The target is chloramphenicol acetyltransferase.

Target sequence: MVVFVHIASFTSITGGGEFLMEDFTGLSSGVRVFTGNEDYSGTYLTNPTVPSPYRIPTRSFVQIKKHAIVGANVVILPGVEIGEGAVIGANSLVTKNCKPWTVYFGSPAKAIKRRPSENILALENTLKAKVYDSMGNYIAKEKWS

Starting minibinder sequence: DLHLPPGSEIDIPMPKRPPKPDEEPRYRLIIDSLSADGNSYTFIAEFDDGTEEEIEAPIKRVQ

The two are predicted to dock like this:
């Protein structure tokens, strides 16, 4: 039995920084998550073949908050939080935090509309009542209907 | 680092510890956690009370 977190084919998470996903999230096919950067200010040498101290990459993070949807072939840059319930349209480049319950699209991604949350949150509560009993124990999956 | 080839995917298995009714676990990738046999990555389930559980997430072929 699985939680509601999915990472689809041909997706990568690189950069050596922290990566977090919350429940009810997914990365669609071909997503590129970058959790760190080379130093592109011109101060240091770059790429993994160069040893310290001539190379000093920045390690950062990416966080995918509950109910967020990341479309196919999306690129996420370091230091980004994808807010609860945010939707990132396919082929977008995410350079900044995404607001909760907001749909983003483009390169760079921009907010294009709001995403209603109330029905999604109500459906989650209904589903969770079928997954967990009142004591917090797992209910057998065949009983979730 | 995590790299999924075409035709492979991950669904994170349920923790042994069920979440409490109002608890919202987070799943943190352990950096460079590809198993020695190449068949899984490891996540940490982080619970609201600060407890953690290591979760081995199998790489599944979809074709």
């Amino acid at each position: 039995m699985v939680v509601f977190v999915h990472i689809a084919s041909f997706t990568s998470i690189t950069g050596g920084g922290e990566f977090l996903m919350e429940d009810f999230t997914g990365l669609s096919s071909g997503v590129r998550v970058f959790t760190g950067n080379e130093d592109y200010s011109g101060t240091y040498l770059t790429n993994p073949t160069v040893p310290s101290p001539y190379r000093i990459p920045t390690r950062s993070f990416v966080q995918i908050k509950k109910h967020a949807i990341v479309g196919a072939n999306v690129v996420i840059l370091p230091g980004v939080e994808i807010g609860e319930g945010a939707v990132i349209g396919a082929n977008s480049l995410v350079t900044k935090n995404c607001k909760p319950w907001t749909v983003y699209f483009g390169s760079p991604a921009k907010a294009i509309k709001r995403r209603p949350s109330e029905n999604i949150l109500a459906l989650e509560n209904t589903l969770k009542a079928k997954v967990y009993d009142s004591m917090g124990n797992y209910i057998a999956k065949e009983k979730w209907s | 680092d995590l790299h999924l080839p075409p035709g492979s995917e991950i669904d994170i298995p349920m923790p042994k510890r069920p979440p409490k009714p109002d608890e919202e676990p987070r799943y943190r990738l352990i950096i460079d956690s590809l198993s020695a046999d190449g068949n899984s990555y490891t996540f940490i389930a982080e619970f609201d009370d600060g407890t953690e559980e290591e979760i081995e997430a199998p790489i599944k072929r979809v074709q």

All structures here are computed, and the effect of each replacement is inferred from a predicted interface rather than measured.

The first candidate combines P18->Y and F43->Q. Binder P18 lies in a loop against target Y132 and Y138, while F43, on the binder's third strand, only grazes target I7. Should the pair be adopted, the target is predicted to be held more weakly, so the starting design remains the baseline. The new tyrosine reaches only target Y138, and the glutamine makes no lasting contact. Nearby, binder P19 trades its packing on both target tyrosines for a backbone hydrogen bond to Y132. A rearranged loop may be the cost, but the two replacements cannot be separated.

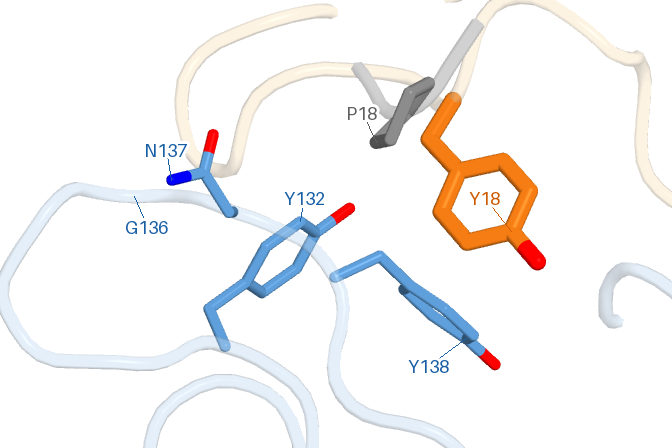
Binder P18->Y beside target Y132 and Y138, with the old side chain gray, the new one orange and target residues blue. Dashes in these pictures mark polar contacts in a single prediction; only those that persist from model to model count as bonds in the text.

P18->S changes the same loop proline alone, again where it meets target Y132 and Y138. Its predicted effect on binding is a large impairment, and the baseline stays. The model cannot place this binder with confidence. Proline probably both stiffens the loop and offers the aromatic rings a nonpolar surface, and a small, polar serine does neither.

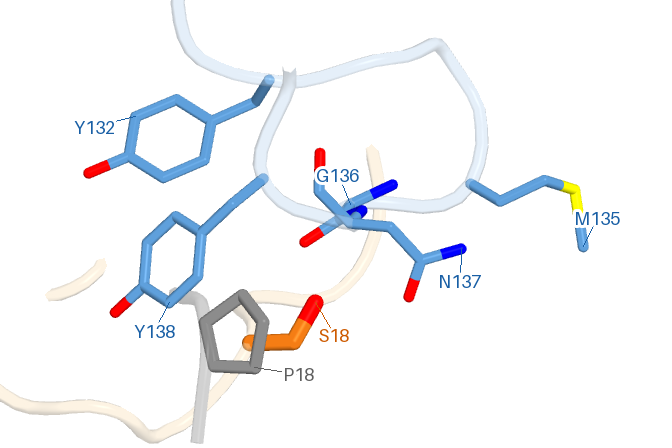
Binder P18->S, laid onto the earlier pose, near target Y132 and Y138.

E24->R reverses the charge of a binder loop residue that forms a salt bridge with target K66 but also lies close to the acidic target E124. This replacement is predicted to strengthen binding and enters the baseline. Arginine forms a salt bridge with target E84, and the backbones of binder P19 and P21 gain hydrogen bonds to target Y132 and K128, although binder P15 loses its bond to target Y138. The two nearby glutamates apparently favor a positive charge, even with target K66 still close.

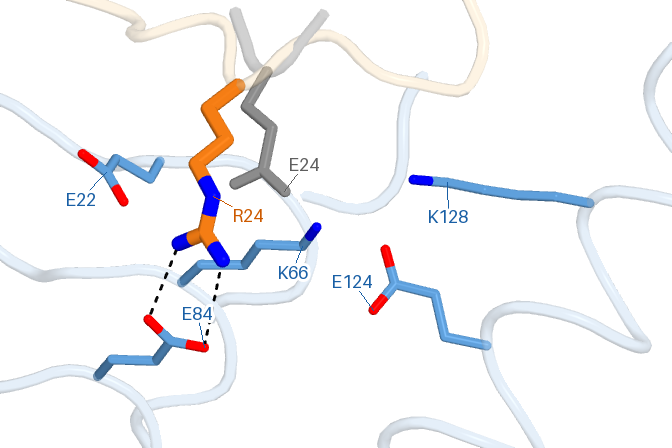
Binder E24->R among target K66, E84 and E124.

Y27->S and R28->E alter neighbors on the binder's second strand. Y27 rests on target V3 and V5 and pairs its backbone with target M21, while R28 lies against target L20 and forms a salt bridge with target E18. Against the target, this candidate is predicted to perform far worse than the baseline and is dropped. The binder shifts: its S27 now bonds to target H6 and I7, and its I12 leaves target V3. Losing the aromatic ring and bringing an acid toward target E18 are both plausible causes.

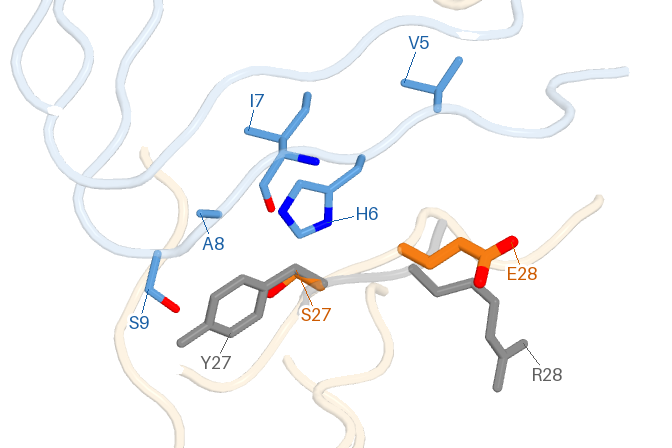
Binder Y27->S and R28->E near target V5, H6 and I7, with the old binder laid onto the new pose.

I12->L concerns a binder loop residue that contacts target V3 and V5 through both its side chain and its backbone hydrogen bonds. The candidate is predicted to bind about as strongly as the baseline, which keeps isoleucine. Leucine retains the contacts with target V5 but not those with V3, and binder M14 picks up target V2. A hydrophobic side chain of the same size seems to serve despite its different branching.

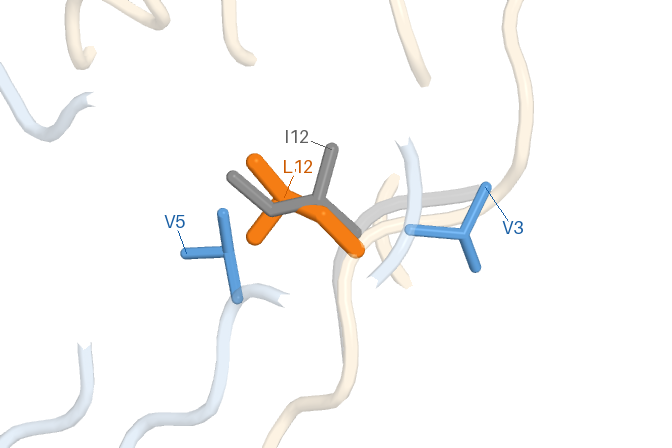
Binder I12->L beside target V3 and V5.

P25->V replaces a binder loop proline that only brushes target M21, E22 and D23. As a variant of the baseline, it is expected to be an equally effective binder and is not retained. Valine is just as peripheral, suggesting that the interface depends little on this proline's ring.

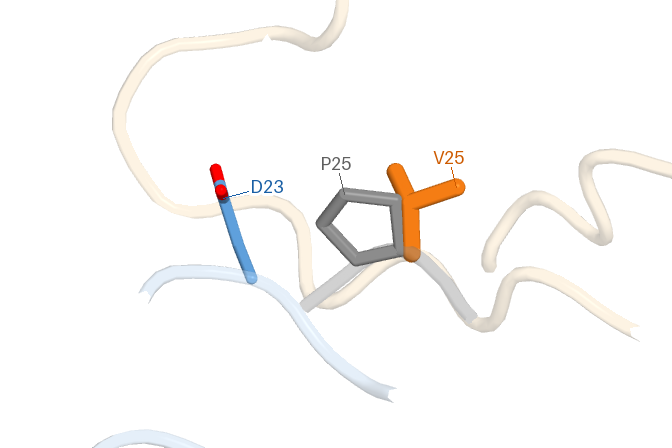
Binder P25->V near target D23.

The next candidate pairs L4->Q with Y27->W. On the binder's first strand, L4 leans on target I7 and makes backbone hydrogen bonds with target F10 and T11; binder Y27 covers target V3 and V5. Should both be adopted, the modelled hold on the target weakens, so neither is kept. Glutamine preserves the backbone bonds but turns from target I7 to S9 and T11, while tryptophan keeps the tyrosine's contacts and adds target E22. Lost hydrophobic packing at binder position 4 is a likely cost, though the larger ring may also contribute.

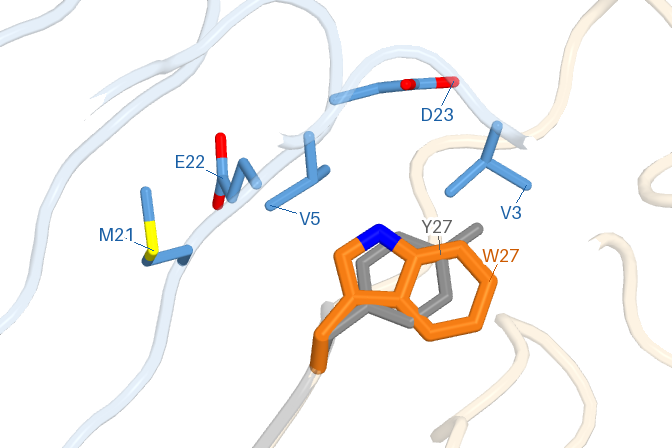
Binder Y27->W beside target V3, V5, M21 and E22.

I12->A shortens the binder side chain that sits on target V3 and V5. The predicted result is impaired binding, and the baseline is unchanged. Alanine keeps both backbone hydrogen bonds but packs only on target V5. Since leucine also gives up target V3 without penalty, the likelier cause is that a methyl group buries too little hydrophobic surface.

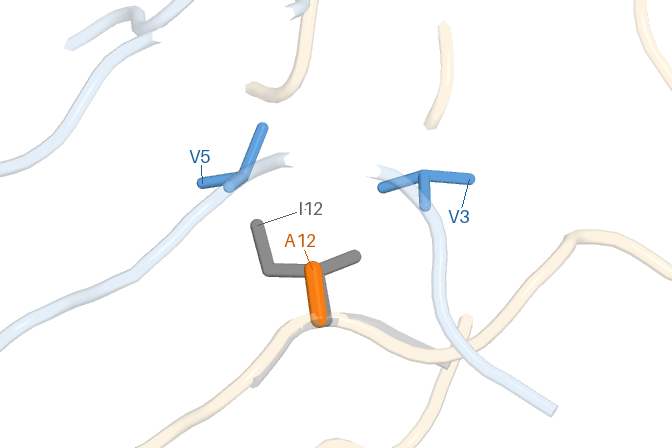
Binder I12->A beside target V3 and V5.

P21->A changes a binder loop residue that lies on target Y132 and G136 and hydrogen-bonds through its backbone to target K128. In the model, this replacement leaves binding about as it is, and it is not carried forward. Alanine preserves those contacts and adds a backbone bond to target G136, made possible by the amide hydrogen that proline lacks. That bond may offset the lost rigidity.

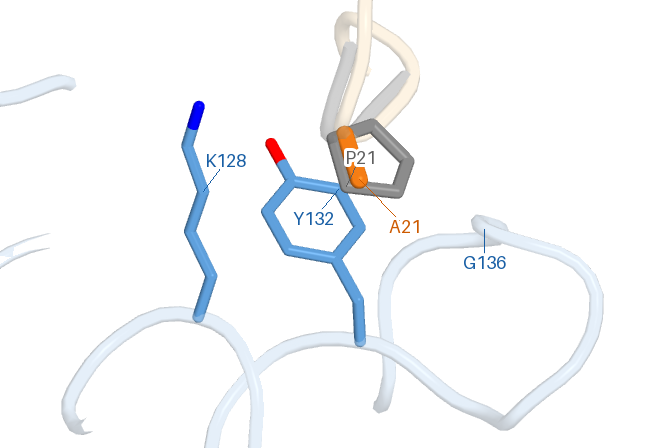
Binder P21->A among target K128, Y132 and G136.

E46->Q removes a charge from the binder's third strand, at a position in marginal contact with target L20. The candidate is predicted to perform on par with the baseline, which retains glutamate. Glutamine makes the same faint contact, so this charge appears to matter little.

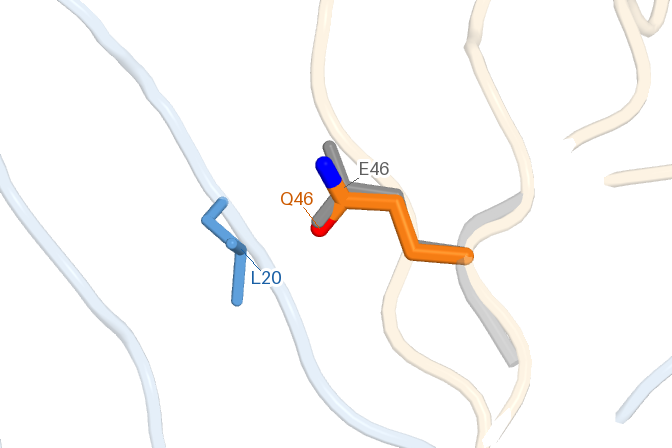
Binder E46->Q near target L20.

S8->T and P21->R come together in two binder loop segments. S8 makes a backbone hydrogen bond with target S9, and P21 contacts target K128, Y132 and G136. The candidate is predicted to bind more strongly and becomes the baseline. Threonine keeps the serine's bond. Arginine keeps the proline's contacts, lies along target K128, and hydrogen-bonds to both the side chain and backbone of the helical target residue N125. It also makes the backbone bond to target G136 seen with alanine, and binder K20 gains a bond to target N137. The arginine's long reach and hydrogen-bond donors offer a plausible explanation, but neither replacement is tested alone.

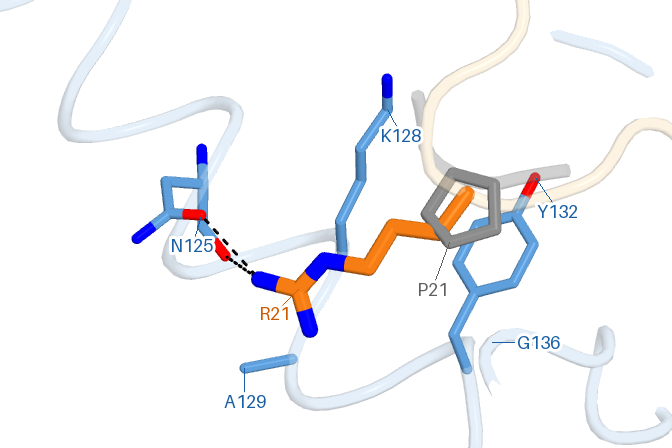
Binder P21->R among target N125, K128, Y132 and G136.

D11->N neutralizes a binder loop residue that touches target V2 and hydrogen-bonds to target H6. This variant is expected to bind as effectively as the baseline and is set aside. Asparagine maintains both contacts, suggesting that a hydrogen-bonding group suffices without the charge.

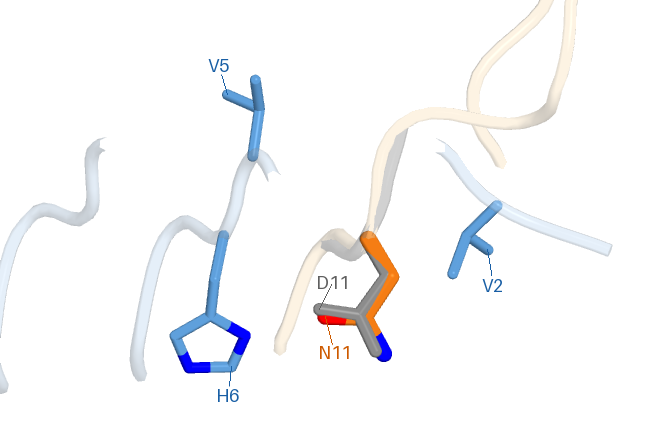
Binder D11->N beside target V2 and H6.

P13->V and R26->Y form the next candidate. Binder P13 is a loop residue that skims target M1, V2 and V3, and R26, on the binder's second strand, lies across target L20 and E22. With both in place, the target is predicted to be held far more weakly, and the baseline stands. The pose changes, with valine on target F4 and tyrosine on target E22 alone. Binder I12 and M14 lose their backbone bonds to target V3 and M1. The proline may hold this stretch in register, and arginine may suit the acidic target E22, but their shares are unresolved.

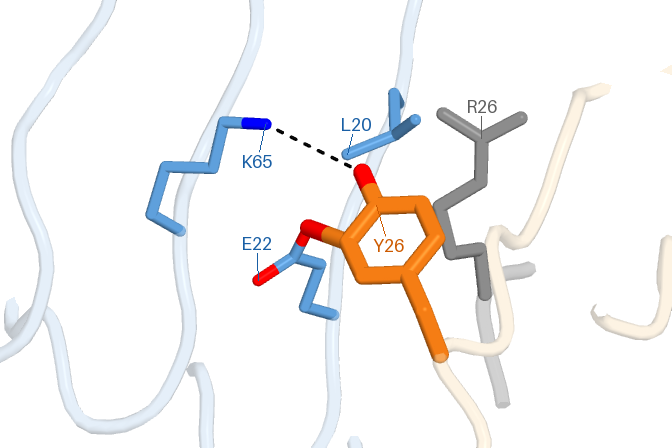
Binder R26->Y near target L20 and E22, with the old binder laid onto the new pose.

R24->P is combined with Y27->F. Binder R24 touches target K66 and forms the salt bridge with target E84, while binder Y27 sits on target V3 and V5. The computed effect on binding is a large impairment, so both are discarded. Phenylalanine reproduces the tyrosine's contacts, but proline merely grazes target D23, and binder I12 and M14 again lose their backbone bonds to target V3 and M1. The missing salt bridge and a constrained backbone are likely contributors, although a role for the tyrosine hydroxyl is not excluded.

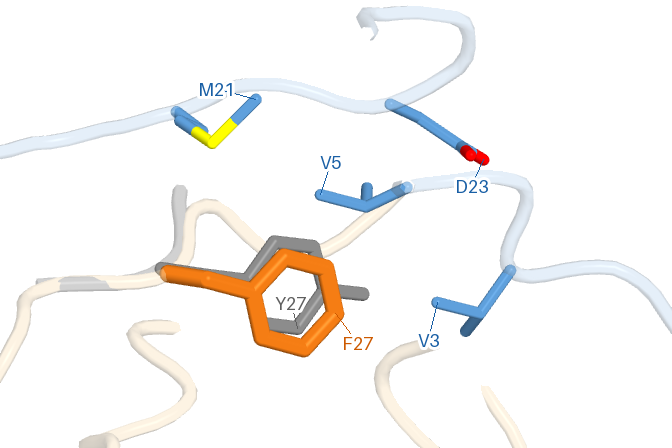
Binder Y27->F beside target V3, V5 and M21.

K60->R exchanges basic residues at a binder loop position with no persistent target contact. It is predicted to leave binding essentially unchanged and is not adopted. Arginine also stays clear of the target, which probably explains the result.

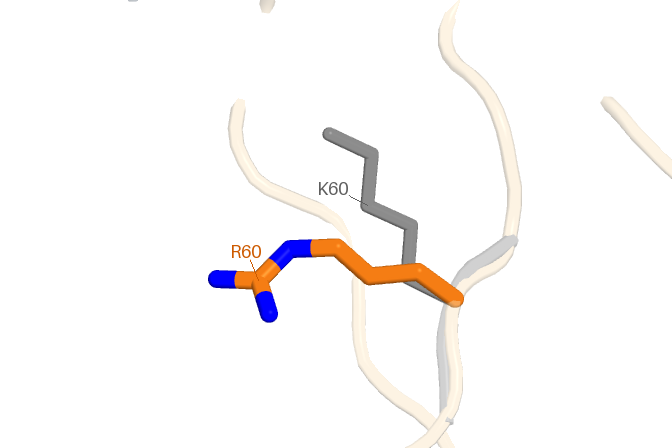
Binder K60->R, with no target residue close enough to be drawn.

F43->W enlarges the ring on the binder's third strand that just reaches target I7. In the prediction, the candidate performs about as well as the baseline, which keeps phenylalanine. Tryptophan packs against target I7 and F19, but the contacts do not explain why this brings no gain.

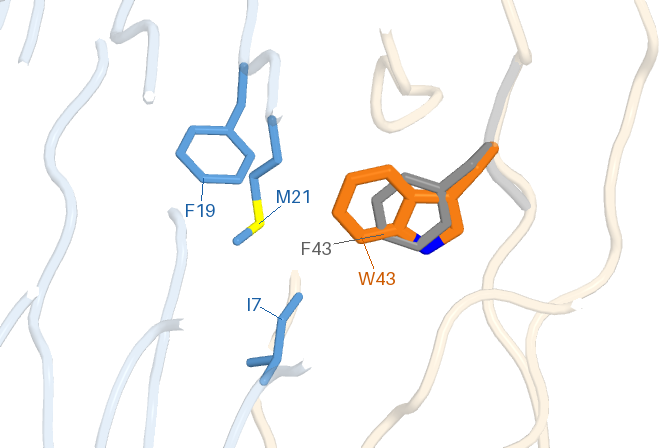
Binder F43->W beside target I7 and F19.

I12->L returns on the current baseline, where the binder's isoleucine still covers target V3 and V5. Predicted binding is again about as strong as the baseline's, and isoleucine stays. This time leucine keeps both backbone bonds while packing only on target V5, consistent with bulk mattering more than exact shape.

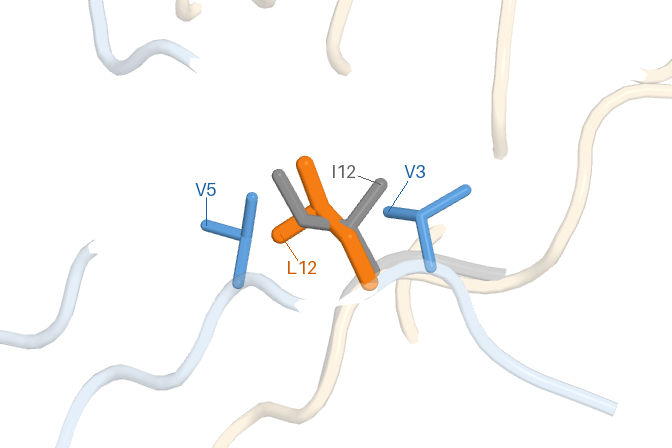
Binder I12->L on the updated baseline, beside target V3 and V5.

The best design carries S8->T, P21->R and E24->R. Its interface is modelled with confidence, and it is predicted to bind far better than the starting design.

Final sequence: DLHLPPGTEIDIPMPKRPPKRDERPRYRLIIDSLSADGNSYTFIAEFDDGTEEEIEAPIKRVQ

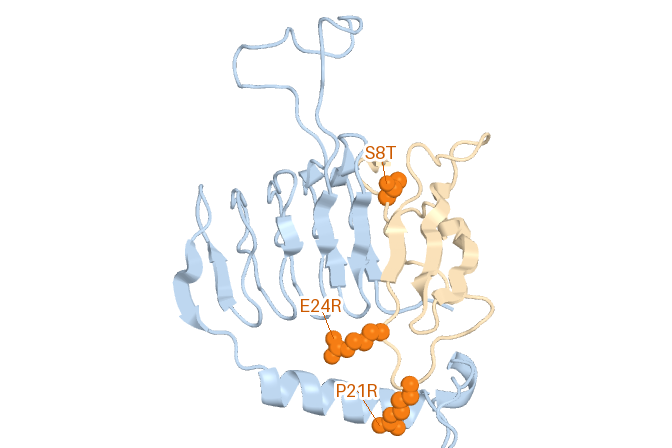
The final complex, with the target pale blue, the binder pale orange and side chains that differ from the start as orange spheres.

The predictions favor an extended binder that pairs its backbone with the target in two places: binder residues 2 to 14 along target residues 1 to 13, and binder Y27 and L29 with target M21 and F19. Hydrophobic side chains accompany this pairing. Binder position 12 prefers isoleucine or leucine to alanine, and the best design keeps L4 on target I7 and Y27 on target V3 and V5. In the intervening binder loop, the predictions favor proline at 18 against target Y138, arginine at 24 toward target E84 and, with less certainty, arginine at 21 toward target N125. Binder positions 11, 25, 43, 46 and 60 tolerate the single replacements tried.

The predictions argue against shrinking binder residue 12, putting serine at 18 or restoring the acid at 24. On evidence from paired replacements only, they also discourage a polar residue at binder position 4, a small one at 27, proline at 24, and removal of P13 or of the arginines at 26 and 28, which face target E22 and E18.